Researcher: The target is ribosomal protein eL8 from Archaeoglobus fulgidus: MYVRFEVPEDMQNEALSLLEKVRESGKVKKGTNETTKAVERGLAKLVYIAEDVDPPEIVAHLPLLCEEKNVPYIYVKSKNDLGRAVGIEVPCASAAIINEGELRKELGSLVEKIKGLQK

The starting binder is a nanobody: QVQLVESGGGLVQAGGSLRLSCAASGSVSSIDLMGWYRQAPGKQRELVAAITSLGITIYGDFVKGRFTISRGNAKNTVYLQMNSLSVEDTAVYYCAALKLIGPAKANKYWGQGTQVTVSS

Modelled complex:
Amino acid sequence: MYVRFEVPEDMQNEALSLLEKVRESGKVKKGTNETTKAVERGLAKLVYIAEDVDPPEIVAHLPLLCEEKNVPYIYVKSKNDLGRAVGIEVPCASAAIINEGELRKELGSLVEKIKGLQK
Amino acid sequence: QVQLVESGGGLVQAGGSLRLSCAASGSVSSIDLMGWYRQAPGKQRELVAAITSLGITIYGDFVKGRFTISRGNAKNTVYLQMNSLSVEDTAVYYCAALKLIGPAKANKYWGQGTQVTVSS
């Protein structure tokens, strides 16, 4: 319903690893409320959306909002995996990198790969 | 608790226009998103249009510039102007409001729906 393109599993794993590392040296927003507000305000540099959100209306707006705001976004299979990557003890339906910290090159490389999936 | 009341549906000829309204009442101060979904018989409910608390508008791909969502002065009312309607737009249109309350949780509120029927 809200999944607009396929993401290879190795790219999902790369993205989750990046998110964990950015949490240490940069800034991450966790959960759909904070993620939605970050995109609206032009603060988000990469948005993560879990593919297993139920009900899907929780995140259905995010792909469209990201496209309206020209924010890259990527899907990951599991909201449980996303929760672990952002360091919370509950599932997380979406998250955003706000500041990549020391990981500017890694973020840039991943964003370019994502753009290749949407062509 | 949020209550949503839709109005403005009906029968219209292809190529015609309708304007839907939705008024929200109750605990409206923390609504993060308001908008419209539609459901045709035998199909899943799909997002038509939404407006965020900051006024950013988004549209489903099938809208293709034909519909416009807007918010009233009090911000508790949303409108959907639907132009260039076709038979494929025939559905029940539901007003929806969303309060985002957790990392993977939301409170969803639905109106009772208003029928839009487009005749050829």

How does it sit?

Modeller: The structures and binding effects here are predictions, not measurements. Numbering runs sequentially along each chain, without an antibody scheme.

In the binder's CDR2, T52 hydrogen-bonds to target E40, and I58 rests against target H61, L64 and L65. CDR3 reaches target T32 and the loop around C92, while its K108 forms a salt bridge with target E57.

Researcher: What is the impact of Y to E at position 59 with A to K at position 104?

Modeller: Strongly negative, the prediction says. Binder Y59 grazes target L64, and A104 fits against target P91, C92 and A93. The mutant cannot be placed reliably, and neither mutation can be blamed alone.

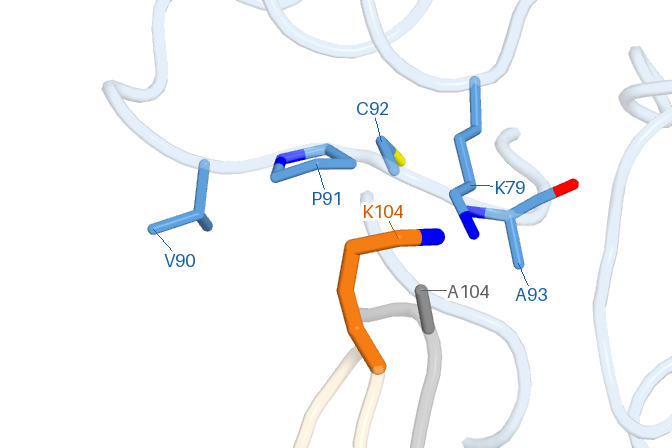
A to K at position 104, old side chain gray and new orange, with target residues including P91 and C92 in blue. The close-ups each come from a single predicted structure, whose polar contacts are dashed; the text counts only contacts that most of the models share.

Researcher: Does A to G at position 106 make it stick better?

Modeller: No, predicted binding is far worse. This CDR3 alanine only brushes target I58, yet the mutant has no dependable pose. Glycine may make the loop too flexible.

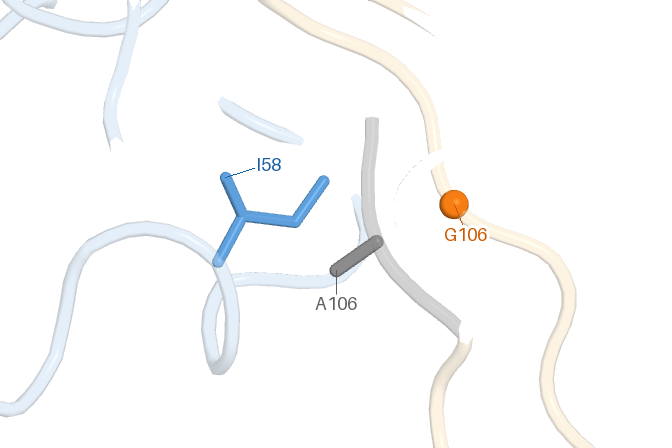
A to G at position 106, with target I58.

Researcher: Is S to T at position 53 a gain or a loss?

Modeller: Neither, as modelled. Both residues just skim target E40 from CDR2, so the extra methyl probably has little to do.

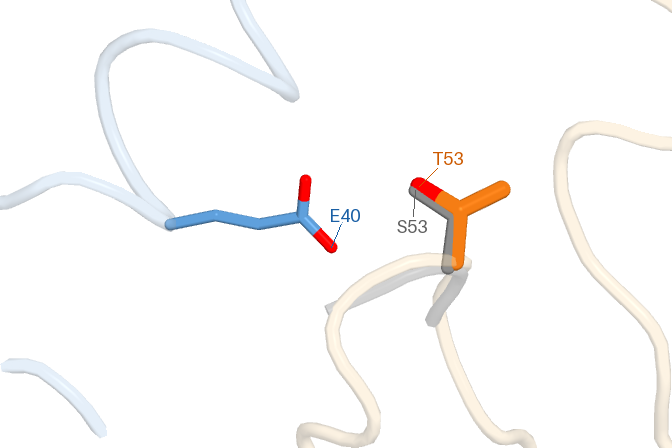
S to T at position 53, with target E40.

Researcher: What effect does L to V at position 33 have?

Modeller: A negligible one is expected. Either side chain lies against target H61 from CDR1. Binder D32 gains a salt bridge to target K37 as binder K108 loses its own, perhaps an even trade.

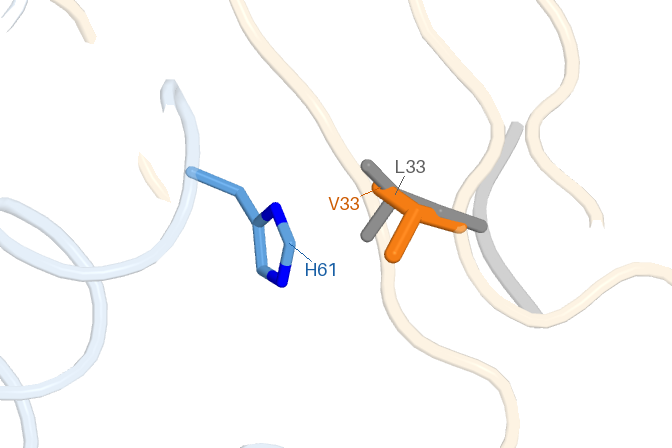
L to V at position 33, with target H61.

Researcher: Does T to R at position 52 help?

Modeller: No, computed binding worsens. Arginine leaves target E40 to hydrogen-bond with N33 and touch T36 and H61. The binder shifts, possibly to accommodate it, and its L33 loses target H61.

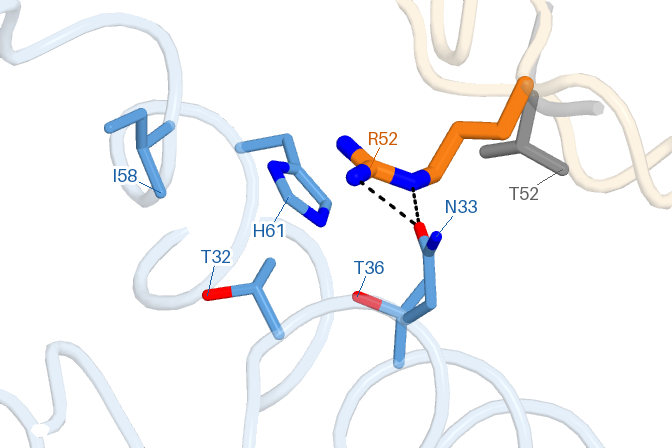
T to R at position 52, the old binder overlaid on the new pose, with target N33, T36 and H61.

Researcher: Gain or loss for T to Y at position 57?

Modeller: A slight predicted gain, making this the baseline. Both residues hardly reach target E68, so the benefit may be indirect: binder L47 now meets target L64, and binder L54 meets target R41.

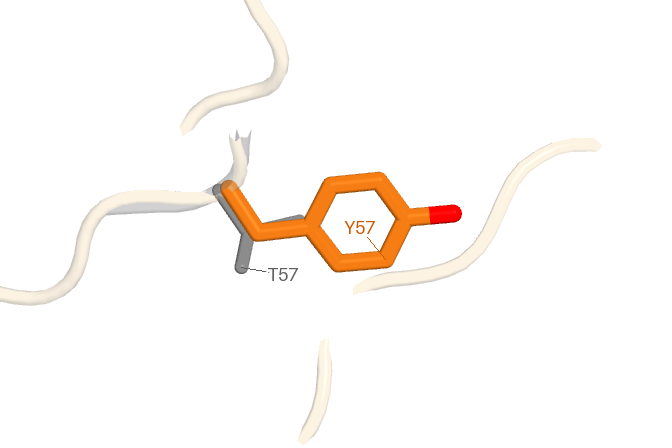
T to Y at position 57, with no target residue close enough to draw.

Researcher: How would you describe Y to N at position 57?

Modeller: As negligible in the model, so tyrosine stays. Asparagine is similarly remote from target E68, suggesting this CDR2 position contributes little directly.

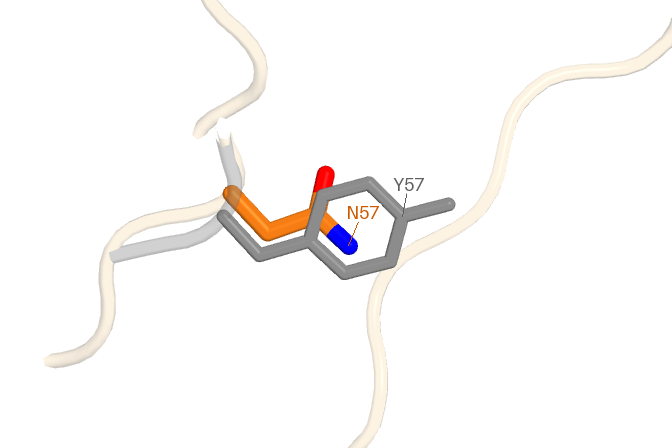
Y to N at position 57, with no target residue close enough to draw.

Researcher: Does P to L at position 103 improve binding?

Modeller: No, it is predicted to weaken it. Leucine adds contacts with target K30 and G31 and keeps the backbone hydrogen bond to A93, but loses the one to T32. The pose moves, separating binder L47 from target H61 and L64, perhaps because leucine is too long here.

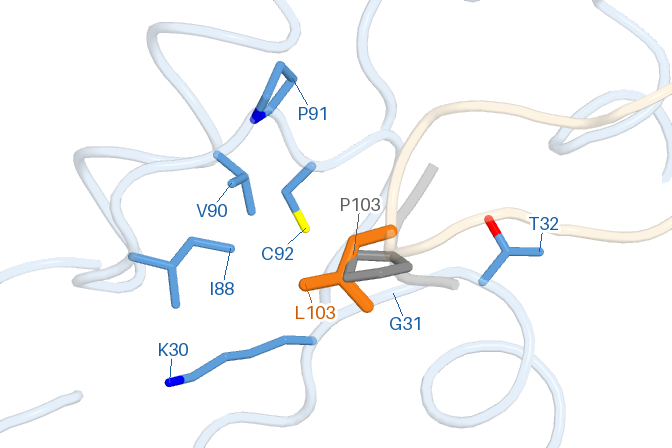
P to L at position 103, with target K30, G31, T32 and C92.

Researcher: Would L to D at position 54 be a gain or a loss?

Modeller: A computed gain, and the new baseline. Leucine's packing against target E40 and R41 gives way to a salt bridge with K37. That pairing, with new contacts from binder L98 to target E57 and I58, may outweigh binder T52's lost hydrogen bond.

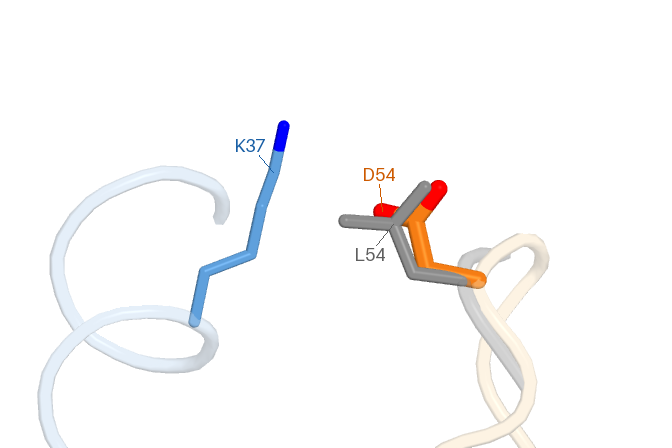
L to D at position 54, the old binder overlaid on the new pose, with target K37.

Researcher: What is the impact of D to L at position 54 with K to L at position 108?

Modeller: Positive, by prediction, and both carry forward. Binder L54 gives up target K37, returning to E40 and R41 with a backbone hydrogen bond to E40. Binder L108 lies against target E57 without lysine's salt bridge. Since position 54 reverts, only L108 distinguishes this mutant from the baseline before D54, which it also surpasses. Nonpolar packing seems to serve better there than charge pairing.

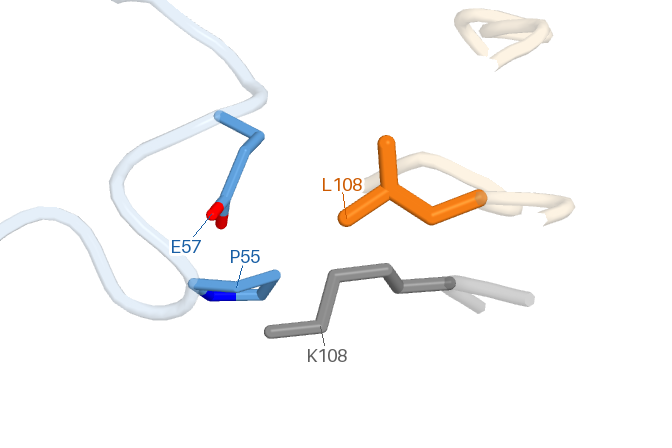
K to L at position 108, with target P55 and E57.

Researcher: Does T to H at position 52 tighten binding?

Modeller: No, modelled binding stays roughly level. Histidine exchanges target E40 and L65 for a hydrogen bond to N33 and contact with T36, which apparently compensate.

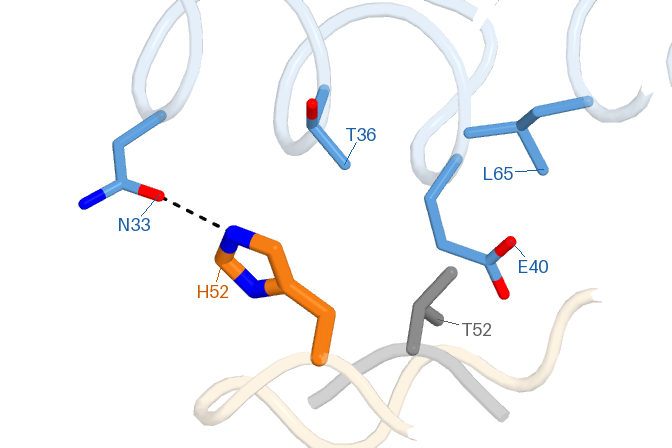
T to H at position 52, with target N33, T36, E40 and L65.

Researcher: Is P to S at position 103 a gain or a loss?

Modeller: Neither is predicted. Serine loses target I88 and V90, keeps C92 and A93, and hydrogen-bonds to the backbone of P91. Proline's ring appears dispensable.

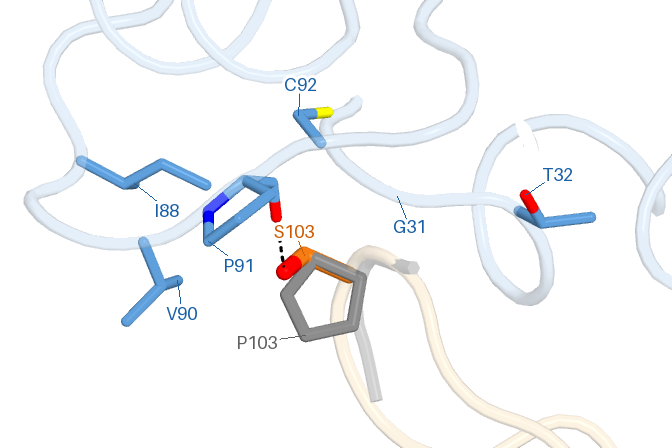
P to S at position 103, with target I88, V90, P91 and C92.

Researcher: How does T to S at position 52 affect binding?

Modeller: Negatively, in the model. Serine keeps the hydrogen bond to target E40 but, lacking threonine's methyl, loses L65. Alongside the histidine result, this suggests that well-fitted packing matters more than that bond alone.

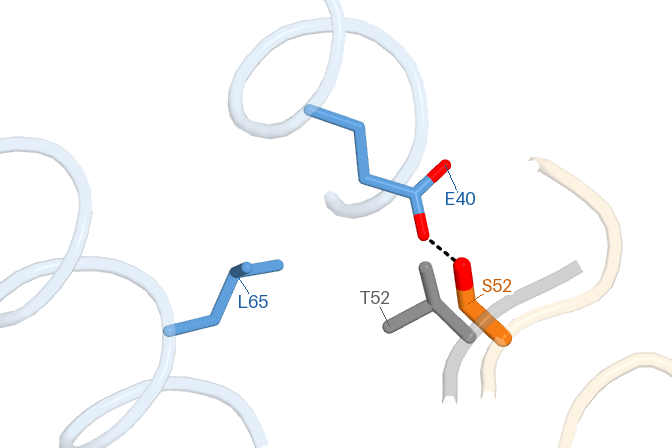
T to S at position 52, with target E40 and L65.

Researcher: Does L to F at position 108 make it stick better?

Modeller: No, predicted binding slips slightly. The ring touches target P55 and I58 as well as E57, but binder A104 loses target P91 and binder A106 loses target I58. Its bulk may nudge CDR3 aside.

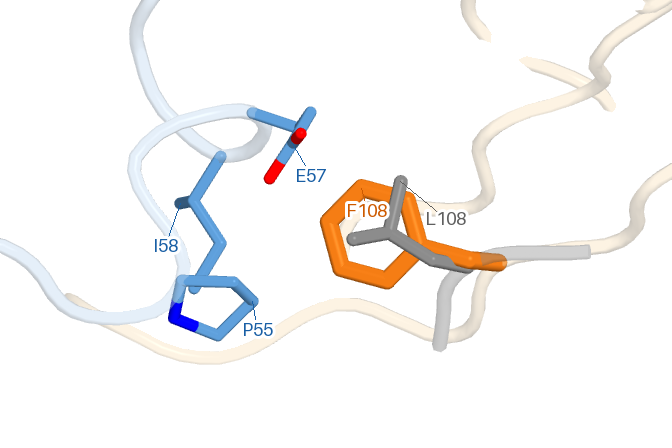
L to F at position 108, with target P55, E57 and I58.

Researcher: Gain or loss for D to W at position 32?

Modeller: A computed loss. Tryptophan in CDR1 spreads over target T32, N33, T36 and H61, hydrogen-bonding to N33, but forfeits the K37 salt bridge. Binder L33 and T52 lose target H61 and E40 respectively, so it seems to displace useful contacts.

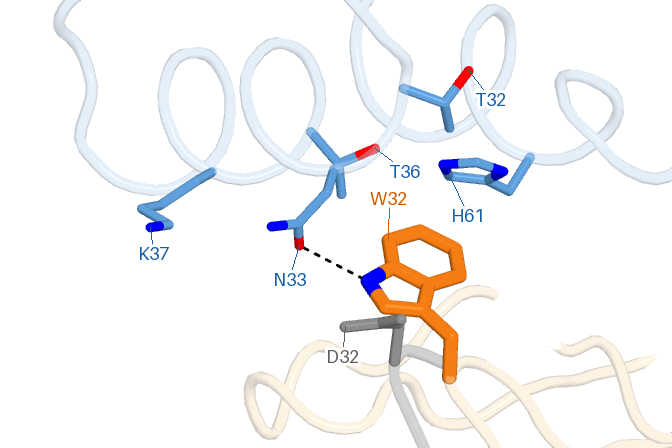
D to W at position 32, with target N33, T36, K37 and H61.

Researcher: What is the effect of I to N at position 58?

Modeller: Strongly negative, as modelled. The binder's isoleucine covers target H61, L64 and L65, whereas asparagine retains only L64. A polar amide probably suits this largely hydrophobic helix face poorly.

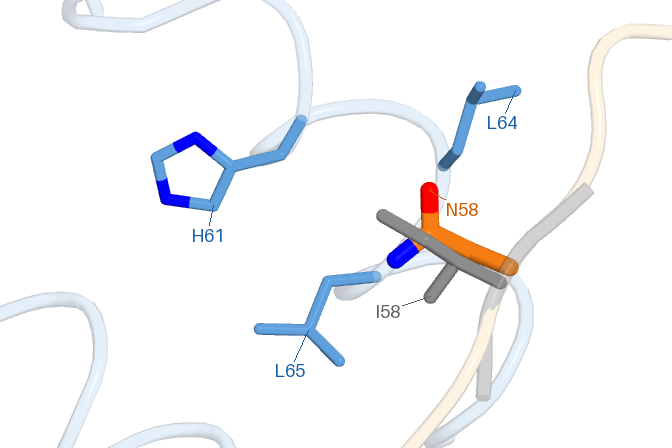
I to N at position 58, with target H61, L64 and L65.

Researcher: Does P to V at position 103 help?

Modeller: Yes, predicted binding improves, and this becomes the baseline. Proline contacts target I88, V90, C92 and A93, while valine only grazes K30, G31, T32 and I88. Binder A104 also loses contacts, though binder L98 gains target I58. The contacts do not explain the improvement.

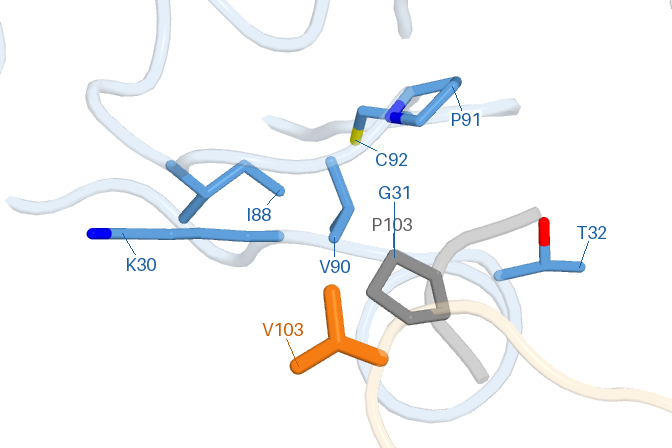
P to V at position 103, with target K30, G31, T32 and I88.

Researcher: On this baseline, is A to G at position 106 a gain or a loss?

Modeller: A predicted loss. Alanine now sits against target I58, which glycine scarcely reaches. Glycine also hurts when that contact is marginal to begin with, so loop flexibility may be the shared cause.

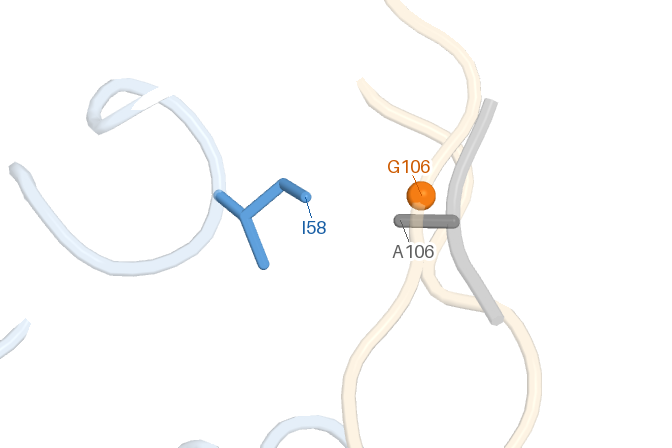
A to G at position 106, with target I58.

Researcher: What impact does L to A at position 54 have?

Modeller: A negligible one is expected, so leucine stays. Alanine still touches target E40, without the backbone hydrogen bond or the R41 contact, suggesting neither is essential.

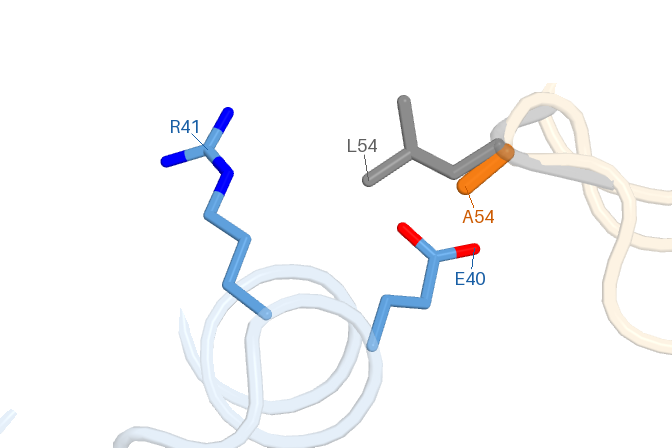
L to A at position 54, with target E40 and R41.

Researcher: Which design comes out best?

Modeller: The one carrying T to Y at position 57, P to V at position 103 and K to L at position 108. It is predicted to bind far better than the start, with a confidently modelled interface.

Its sequence is: QVQLVESGGGLVQAGGSLRLSCAASGSVSSIDLMGWYRQAPGKQRELVAAITSLGIYIYGDFVKGRFTISRGNAKNTVYLQMNSLSVEDTAVYYCAALKLIGVAKANLYWGQGTQVTVSS

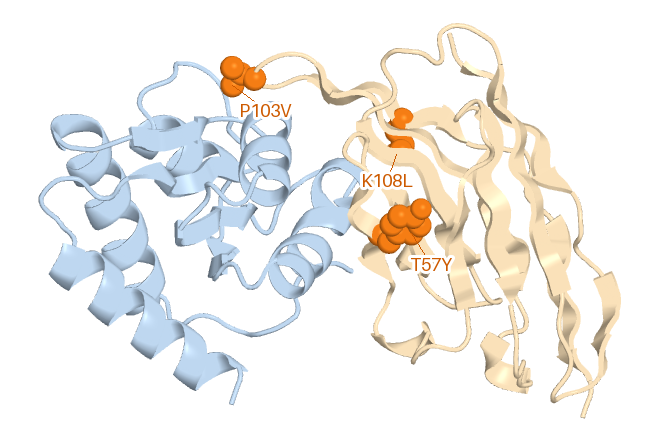
The final complex, target pale blue and binder pale orange, with side chains that differ from the start as orange spheres.

Researcher: What does this target want from a binder?

Modeller: The predictions favor hydrophobic cover over target H61, L64 and L65, supplied by binder I58 alongside L33, L47 and I56. Around target E57, where binder Y37 and W110 also sit, they prefer leucine at 108 to lysine and, slightly, to phenylalanine. Binder D32 and D61 supply salt bridges to target K37 and R4.

Elsewhere on the binder, they favor alanine at 106, valine at 103, and threonine or histidine at 52, while 53, 54 and 57 are more forgiving. They argue against asparagine at 58, glycine at 106, serine or arginine at 52, tryptophan at 32, leucine at 103, and the pairing of E59 with K104. Extra bulk tends not to pay when its new contacts cost existing ones.